Substitutions in a minibinder directed at a putative Streptomyces amidase

An exposed β-strand flanked by aromatic and basic side chains poses a mixed chemical problem: a binder meets backbone polar groups, nonpolar rings and flexible charges within one small area. Here that site belongs to a putative amidase domain-containing protein from Streptomyces, and the binder is a 66-residue miniprotein. All structures and binding effects described below are computed predictions, not experimental findings.

Target sequence: MNPDGSLTTELTAGPVRFDRGGTWVAVDTDLTERADGWASRNLGTKWEYGQDCTNFVSKARYHGGKMKTRAGGRKHGRAWWQQYYFFGTVKNKSYTWSGAENFRRHMINYRKAQFAHAHNARAGDIVLFKWKKERAYNHVAVVSANRHGVQLLQHGGVGRTSLAAAIARYRKSSNYIERVVILRPRSRG

Starting binder sequence: DDDDDDDDDDNEFDRLIAALMELARSGASISEIRDLLRKIQRFANENNFEVNIDIPAVLKIVAKFA

Here is the predicted structure of the unmutated complex.
């Protein structure tokens, strides 16, 4: 972020390349077209999995944020992919694509995501939740705004909600939300 | 990089999917395709794969092009 709080669009000009599935390495010319934009437009789409929160965020990162897939074994933390077969009637994915803890570790360890704070979170940031009785983070959402507190888009719970409301929902539970991390994506590749 | 160590199950899944695509392309019966889809689902369950196989939707597609 520039000293005046503005963002600088950086062009990564180069030869057009076709990677897996015909994807080209693009110049990011529109910073307003981010994961939050895709998430907002697709919030009402049918869930592909019984626990769909991470798949939804991965699709927002892939389609909106233009994050590239990474090949590798389905269980490996570096891998990040999905595969559709037979006109989408058969779907497969890596663990990092559809598991909140696996996705969290992937973003931190392999995508150079930075930690953000609730006061400076912005659209496109990623919020992960850990409940008191769980060993791992098991829910993830996309930040849509922070004008009046962090606002979220998610598949799971209330689709559009504030971070404060999400935390408050469990405040008196023995299994309350114990930890929240906010990650800022820094790399498409 | 540890991503190479446990690919045997991924390879078998890929082989089963390739077999499904070949059966569909070759005009196999609905019964044969259903049996293979059930085999794929059983393999995934036994190996703790989380996959989404919409068997009725696959069979509708096959029937449309039979």
């Amino acid at each position: 972020m520039n000293p005046d709080g503005s963002l600088t669009t950086e062009l990564t000009a180069g030869p057009v390349r076709f990677d897996r599935g015909g994807t080209w390495v693009a110049v990011d010319t529109d910073l307003t077209e981010r994961a939050d934009g895709w998430a907002s437009r697709n919030l009402g789409t049918k869930w592909e999995y019984g626990q769909d929160c991470t798949n939804f965020v991965s699709k927002a990162r892939y389609h909106g944020g233009k994050m590239k897939t990474r090949a590798g074994g389905r269980k490996h933390g570096r891998a990040w992919w999905q595969q559709y077969y037979f006109f989408g009637t058969v779907k497969n994915k890596s663990y990092t694509w559809s598991g909140a803890e696996n996705f969290r570790r992937h973003m931190i360890n392999y995508r150079k995501a930075q930690f953000a704070h609730a006061h400076n979170a912005r659209a496109g940031d990623i919020v992960l939740f850990k409940w008191k009785k769980e060993r791992a983070y098991n829910h993830v959402a996309v930040v849509s705004a922070n004008r009046h507190g962090v606002q979220l888009l998610q598949h799971g719970g209330v689709g559009r909600t504030s971070l404060a409301a999400a935390i408050a929902r469990y405040r008196k539970s023995s299994n309350y939300i114990e930890r929240v991390v906010i990650l800022r994506p820094r790399s498409r590749g | 990089d540890d991503d190479d160590d446990d690919d045997d199950d991924d390879n078998e899944f890929d082989r089963l999917i390739a077999a499904l695509m070949e059966l569909a392309r070759s005009g196999a019966s609905i019964s044969e395709i259903r049996d293979l889809l059930r085999k794929i689902q059983r393999f995934a369950n036994e190996n703790n794969f989380e996959v989404n196989i919409d068997i009725p939707a696959v069979l509708k597609i096959v029937a449309k092009f039979a």

Each design is made from, and compared with, the best one so far, called the reference. Initially this is the starting binder.

Design 1 introduces I53W in the binder's strand, where Ile53 rests against target Val90. After this substitution, the binder is predicted to show a large loss in affinity. No reliable bound arrangement emerges, probably because the indole is too bulky to fit beside the paired strands.

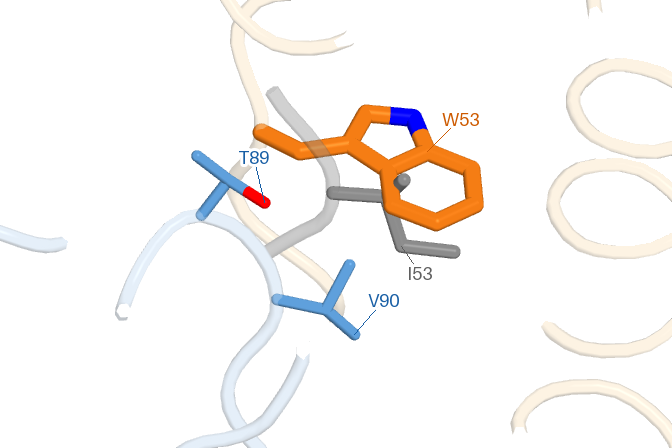
I53W near target Thr89 and Val90, with the old side chain gray, the new one orange and target residues blue. Only one of the repeated predictions is pictured each time, with dashes for its possible hydrogen bonds; the text goes by what most predictions agree on, which may be fewer bonds.

Design 2 combines D3E, in the N-terminal loop touching target His76, with I17V, in helix 1 against target Tyr85. The pair seems to help predicted binding and is carried forward in the new reference. Glu3 gains a hydrogen bond to His76, perhaps through its longer reach, and Val17 retains Tyr85. Binder Asp6, Asp14 and Asn47 also gain polar contacts with target Lys75, Tyr85 and Arg74, respectively. Neither substitution can be credited alone.

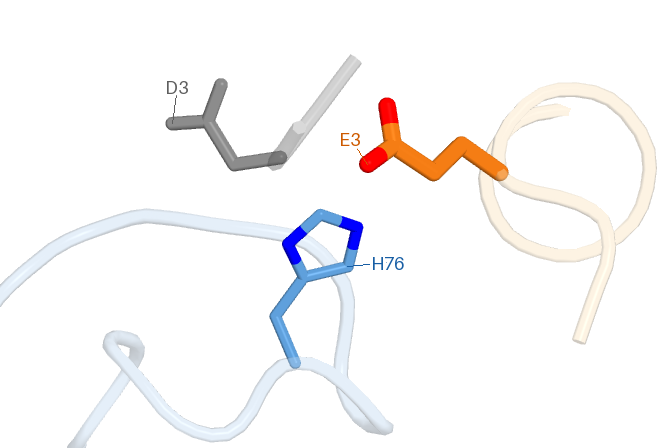
D3E near target His76, with the old binder laid onto the new pose.

Design 3 makes D9N in helix 1, where Asp9 forms a salt bridge with target Arg74. According to the model, this decreases binding. Asn9 has no stable target contact, and binder Asn47 loses its backbone hydrogen bond to Arg74. Removing a negative charge near the arginine plausibly accounts for the decline.

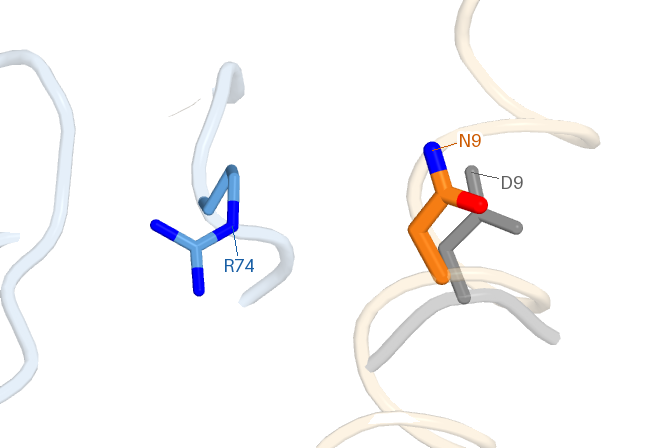
D9N near target Arg74.

Design 4 pairs A24T, in helix 1 against target Phe86, with E50R, in the loop before the strand. Binder Glu50 forms a salt bridge with target Lys93 and also contacts Tyr95 and Ser98. If both are introduced, binding is expected to weaken. Thr24 still meets Phe86, and Arg50 hydrogen bonds to target Tyr49, Lys93 and Ser98, but the salt bridge is gone. A positive charge beside Lys93 may be unfavorable, although Thr24 could also contribute.

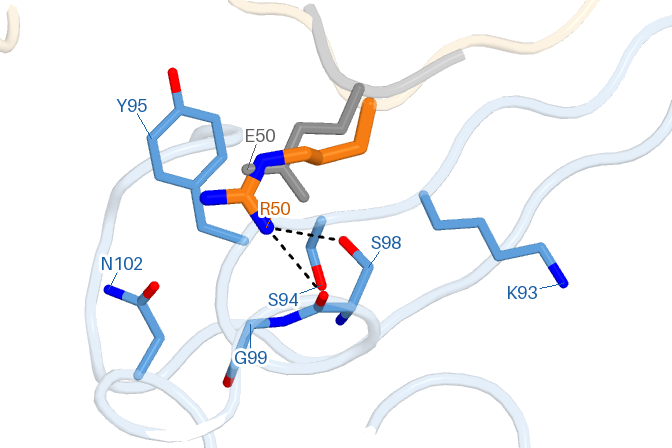
E50R near target Lys93, Tyr95 and Ser98.

Design 5 makes E12Q at a helix 1 position with no persistent target contact. The binder then shows a predicted loss in affinity relative to the reference. Gln12 makes no lasting contact either, while binder Glu50 exchanges target Tyr95 and Ser98 for Tyr49 and Gly50. These indirect changes do not clearly explain the result.

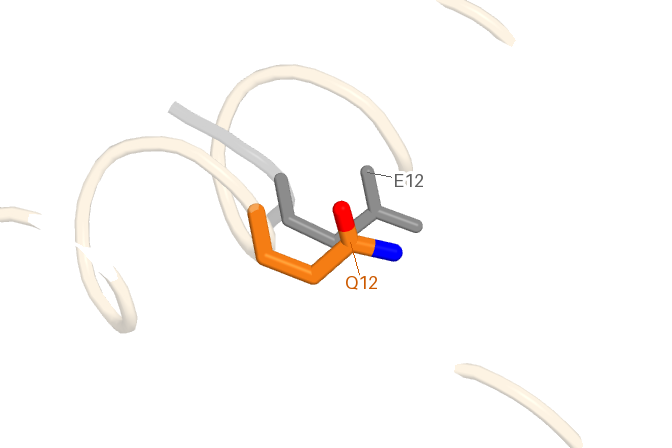
E12Q, with no target residue close enough to be drawn.

Design 6 introduces D54P just after the strand, where the Asp54 backbone hydrogen bonds to that of target Thr89. This seems to hurt predicted binding severely, and the model cannot place the binder with confidence. Proline lacks an amide hydrogen and restricts backbone geometry, either of which could disrupt strand pairing.

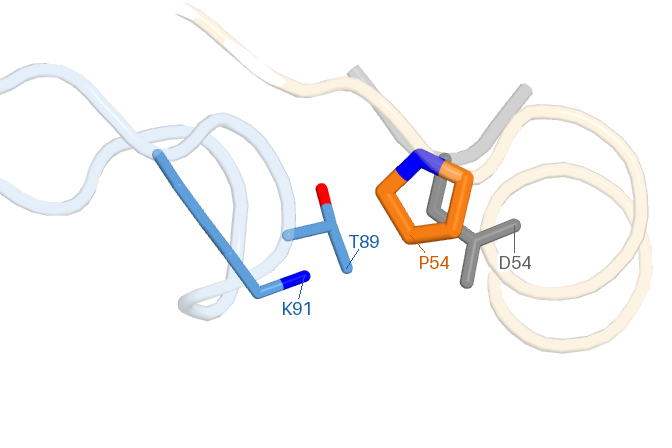
D54P near target Thr89 and Lys91.

Design 7 makes M21L in helix 1, where Met21 lies against target Phe86. In the model, binding decreases. Leu21 still touches the ring, but binder Asp9 loses its salt bridge to target Arg74, and binder Glu50 leaves target Tyr95. The branched leucine may adapt to Phe86 less readily than the flexible methionine.

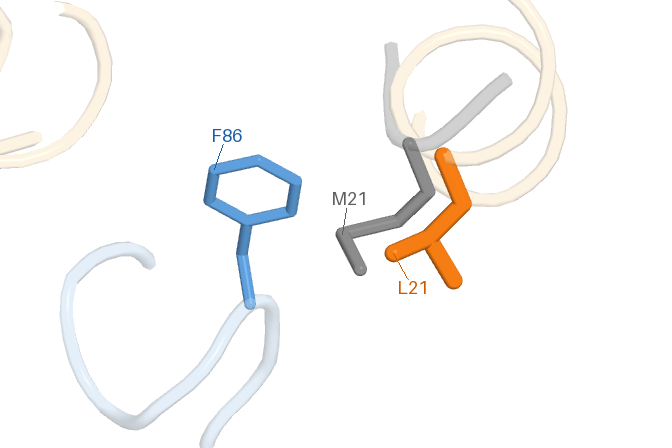
M21L near target Phe86.

Design 8 combines F13Y and N52E. In helix 1, Phe13 contacts target Tyr85 and Asn92. In the strand, Asn52 pairs with the backbone of target Lys91, touches Tyr49 and hydrogen bonds to the Glu48 backbone. With both changes, binding is expected to weaken greatly, and no dependable complex is found. Burying a hydroxyl or replacing a hydrogen bond donor with a carboxylate could each be responsible.

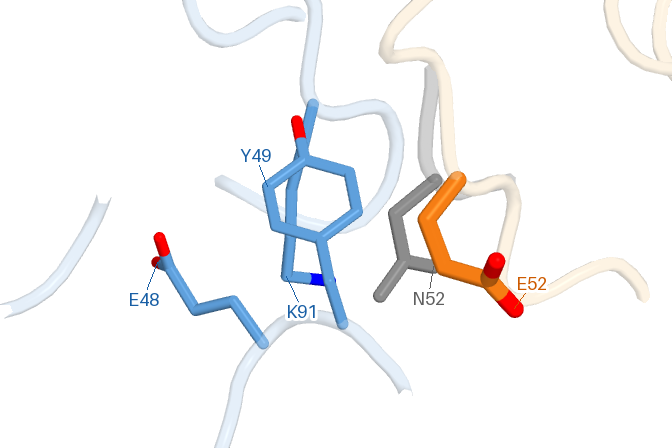
N52E near target Glu48, Tyr49 and Lys91.

Design 9 makes V58A in helix 3, where Val58 contacts target Phe86 and Thr89. After this substitution, the binder shows a large predicted gain in affinity and becomes the reference. Ala58 keeps both partners, while some contacts elsewhere disappear, including that of binder Ala57 with Thr89. The contacts alone do not explain the gain, though a smaller side chain may relieve crowding.

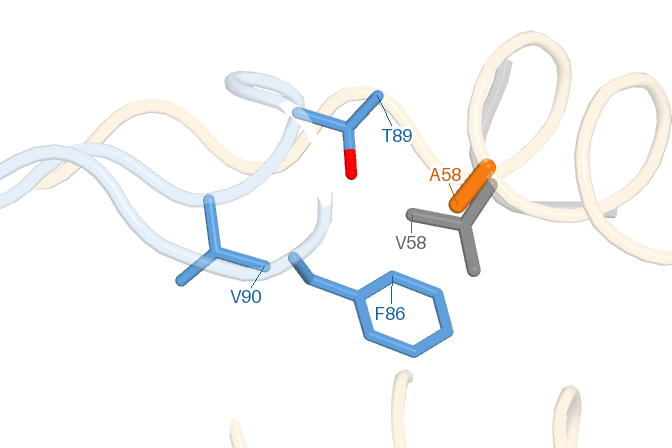
V58A near target Phe86, Thr89 and Val90.

Design 10 introduces F13A, at the helix 1 ring that meets target Tyr85 and Asn92. The change seems to hurt modelled binding greatly, leaving the binder's placement uncertain. A methyl group presumably cannot fill the space that the phenyl ring occupies.

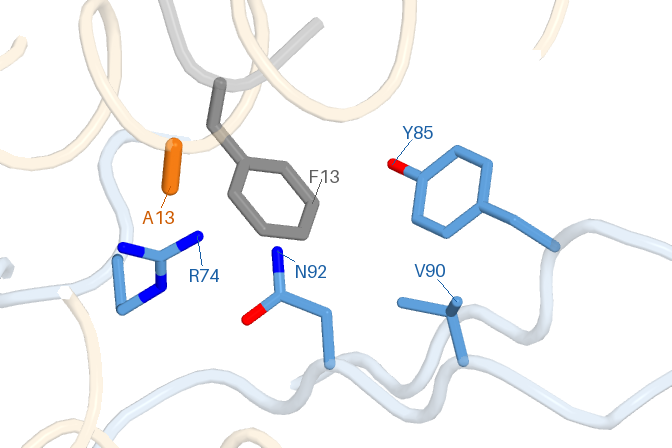
F13A near target Arg74, Tyr85, Val90 and Asn92.

Design 11 combines E50I, at the loop residue contacting target Tyr49, Lys93, Tyr95 and Ser98, with A58H, facing target Phe86 and Thr89. According to the model, binding decreases sharply. Ile50 keeps the backbone hydrogen bonds and touches Ser98 without bonding to it. His58 hydrogen bonds to Thr89 but loses Phe86. A preference for small residues at position 58 would fit this and design 9, although the two substitutions are not separated.

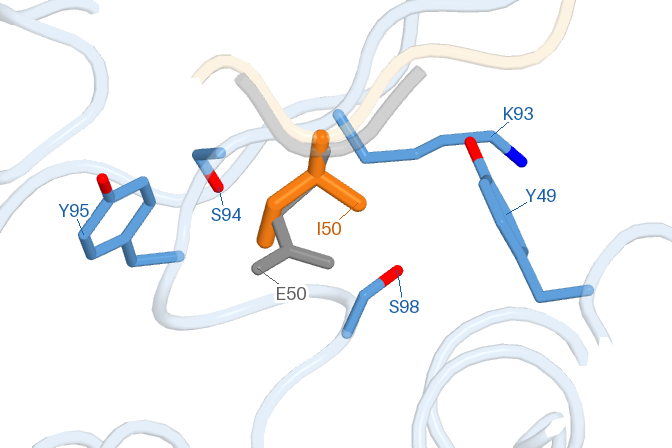
E50I near target Tyr49, Lys93, Tyr95 and Ser98.

Design 12 pairs F13L, facing target Tyr85 and Asn92, with F49Y, at a binder loop residue lying against target Arg74. If both are introduced, binding is predicted to weaken greatly. Leu13 only grazes target Arg74 and Asn92, and the new tyrosine only grazes Arg74 and Tyr95. Binder Glu50 also loses its backbone pairing with target Lys93. Losing the ring at position 13 would fit design 10, but the added hydroxyl may matter too.

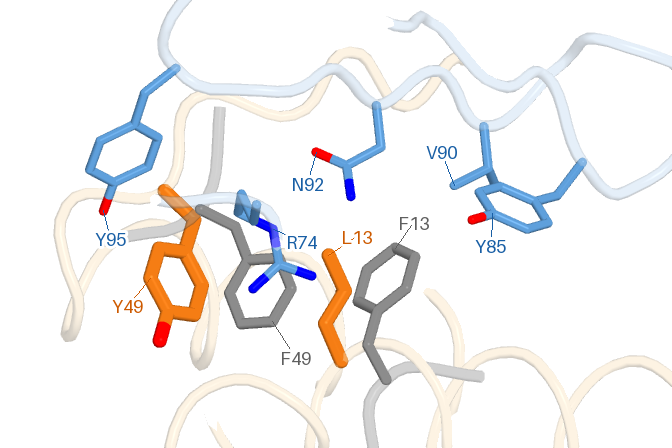
F49Y and F13L near target Arg74, Tyr85, Asn92 and Tyr95.

Design 13 makes S26A at a helix 1 position without a stable target contact. The binder shows approximate parity with the reference in predicted affinity, and the change is not retained. Ala26 likewise has no steady partner. Binder Asp6 loses its salt bridge to target Lys75, suggesting that this interaction contributes little.

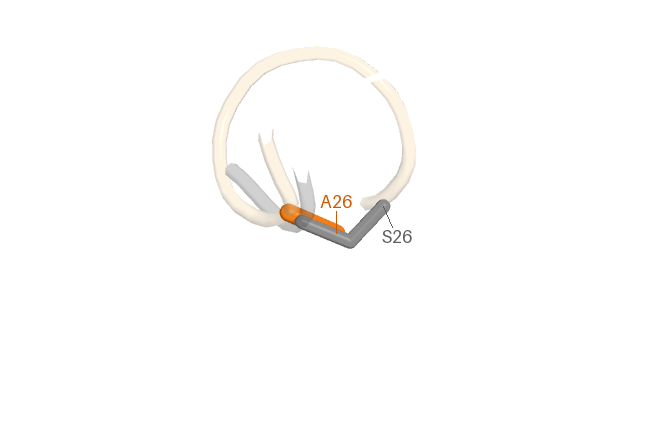
S26A, with no target residue close enough to be drawn.

Design 14 combines N52Y, at the strand residue contacting target Glu48, Tyr49 and Lys91, with D54S, whose backbone pairs with target Thr89. Together they seem to hurt predicted binding. Strand pairing persists and Ser54 hydrogen bonds to Lys91, but Tyr52 lacks the bond to the Glu48 backbone. Binder Asp9 and Asp10 also lose contacts with target Arg74. These losses may outweigh the new bond.

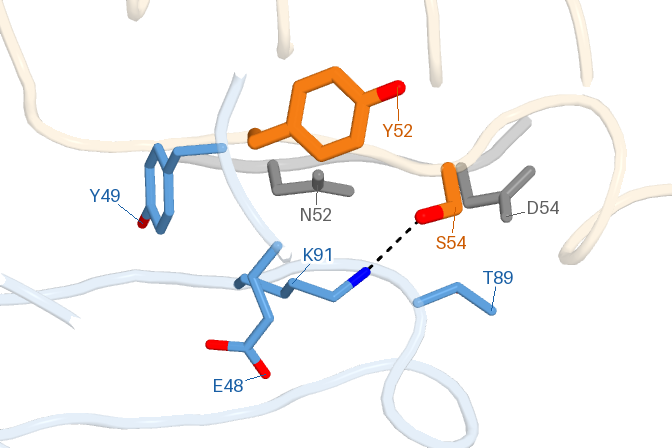
N52Y and D54S near target Glu48, Tyr49, Thr89 and Lys91.

Design 15 makes F49M at the binder loop residue resting on target Arg74. According to the model, binding is essentially unaffected, so the reference stands. Met49 maintains the contact, while the neighboring Glu50 trades backbone pairing with target Lys93 for a salt bridge. A long nonpolar side chain apparently serves about as well as a ring here.

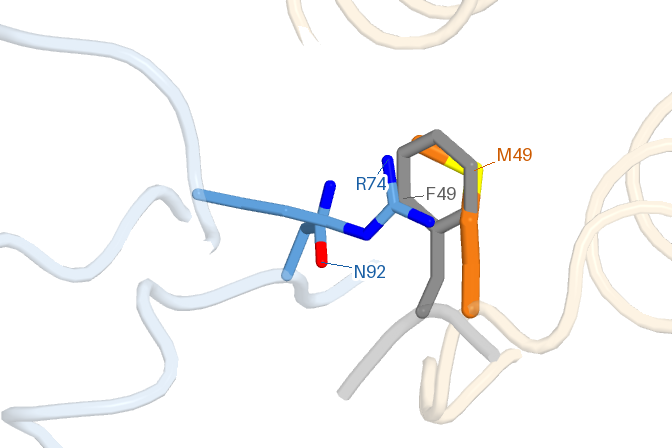
F49M near target Arg74 and Asn92.

Design 16 joins F49M, beside target Arg74, with E50L, where the glutamate touches target Lys93 and Tyr95 and hydrogen bonds to Ser98. With both introduced, binding is expected to improve, and this design becomes the reference. Met49 retains Arg74, and Leu50 lies against Tyr95 and Ser98 while preserving backbone bonds to target Tyr49 and Lys93. Binder Asp54 gains a salt bridge to target Lys46, whereas Asp9 loses its bridge to Arg74. Since F49M alone is neutral, Leu50 probably supplies the gain in this combination, perhaps by offering Tyr95 a nonpolar partner.

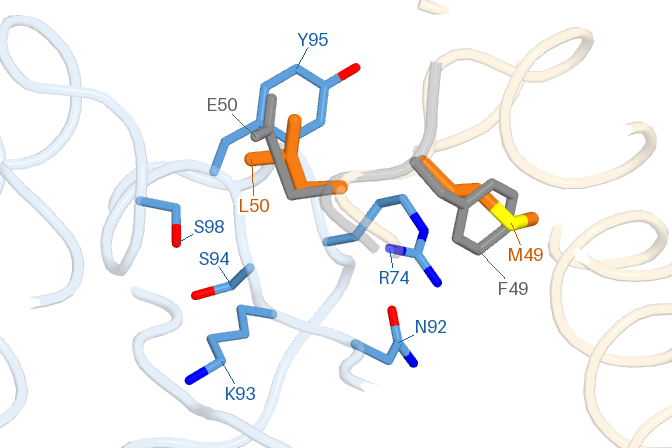
E50L and F49M near target Arg74, Lys93, Tyr95 and Ser98.

Design 17 combines M49S, against target Arg74, with D54H, at the residue bonded to target Lys46 and Thr89. After these substitutions, the binder shows a large predicted loss in affinity. Ser49 scarcely reaches Arg74, His54 keeps the backbone bond but not the salt bridge, and binder Leu50 loses its pairing with target Lys93. Reduced nonpolar contact and loss of charge could both contribute.

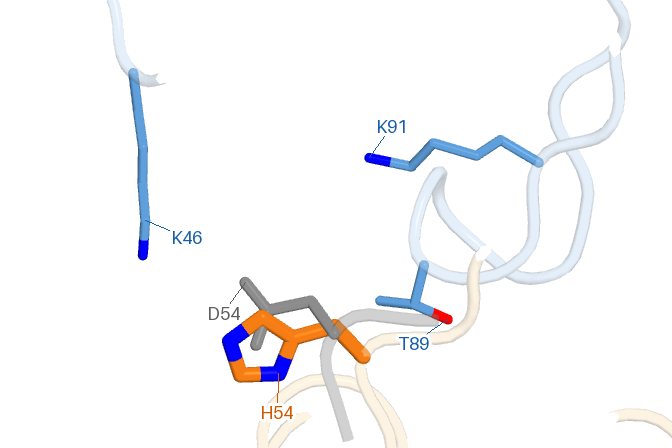
D54H near target Lys46, Thr89 and Lys91.

Design 18 pairs L50W, facing target Tyr95 and Ser98, with I53S, facing target Val90. The combination seems to hurt computed binding severely, and no credible bound position results. Tryptophan may crowd the loop, or serine may leave Val90 uncovered. Together with design 1, this is consistent with a preference for a medium-sized nonpolar residue at position 53.

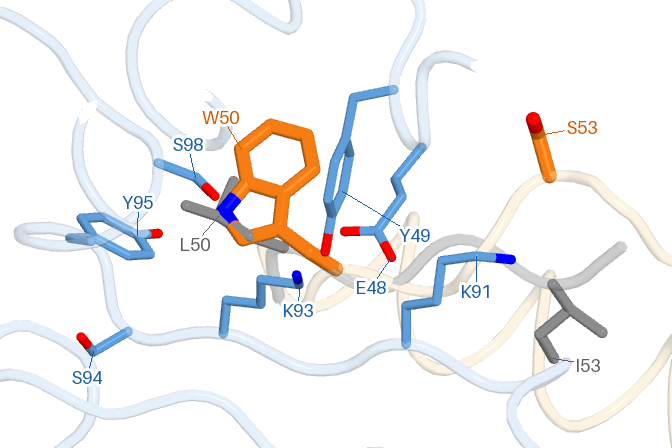
L50W and I53S laid onto the earlier design's pose, near target Tyr49, Lys91, Lys93, Tyr95 and Ser98.

The best design overall is design 16, which carries D3E, I17V, F49M, E50L and V58A. Its interface is modelled with confidence, and its predicted binding is far better than that of the starting binder.

Final binder sequence: DDEDDDDDDDNEFDRLVAALMELARSGASISEIRDLLRKIQRFANENNMLVNIDIPAALKIVAKFA

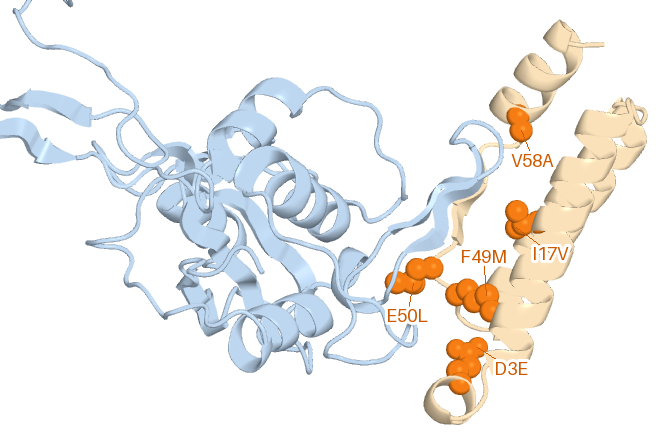
The final complex, with the target pale blue, the binder pale orange and side chains that differ from the start as orange spheres.

The predictions favor a binder whose residues 50 to 54 run alongside the target strand, pairing with the backbones of target Lys93, Lys91 and Thr89. Within this binder segment they favor leucine at 50 against target Tyr95, asparagine at 52 to bond with the target Glu48 backbone, isoleucine at 53 over target Val90, and aspartate at 54 near target Lys46. Nonpolar contacts surround it: binder Phe13 and Val17 meet target Tyr85, while a flexible Met21 and a small Ala58 meet target Phe86. Target Arg74 accepts either phenylalanine or methionine at binder position 49, with an acidic residue nearby in helix 1.

The clearest changes to avoid, according to the predictions, are tryptophan at 53, proline at 54 and truncation of Phe13, with smaller penalties for leucine at 21 and for neutralizing Asp9 or Glu12. Arginine at 50, histidine at 58, serine at 49 or 53 and replacement of Asn52 also appear unfavorable, although each is seen only alongside another substitution.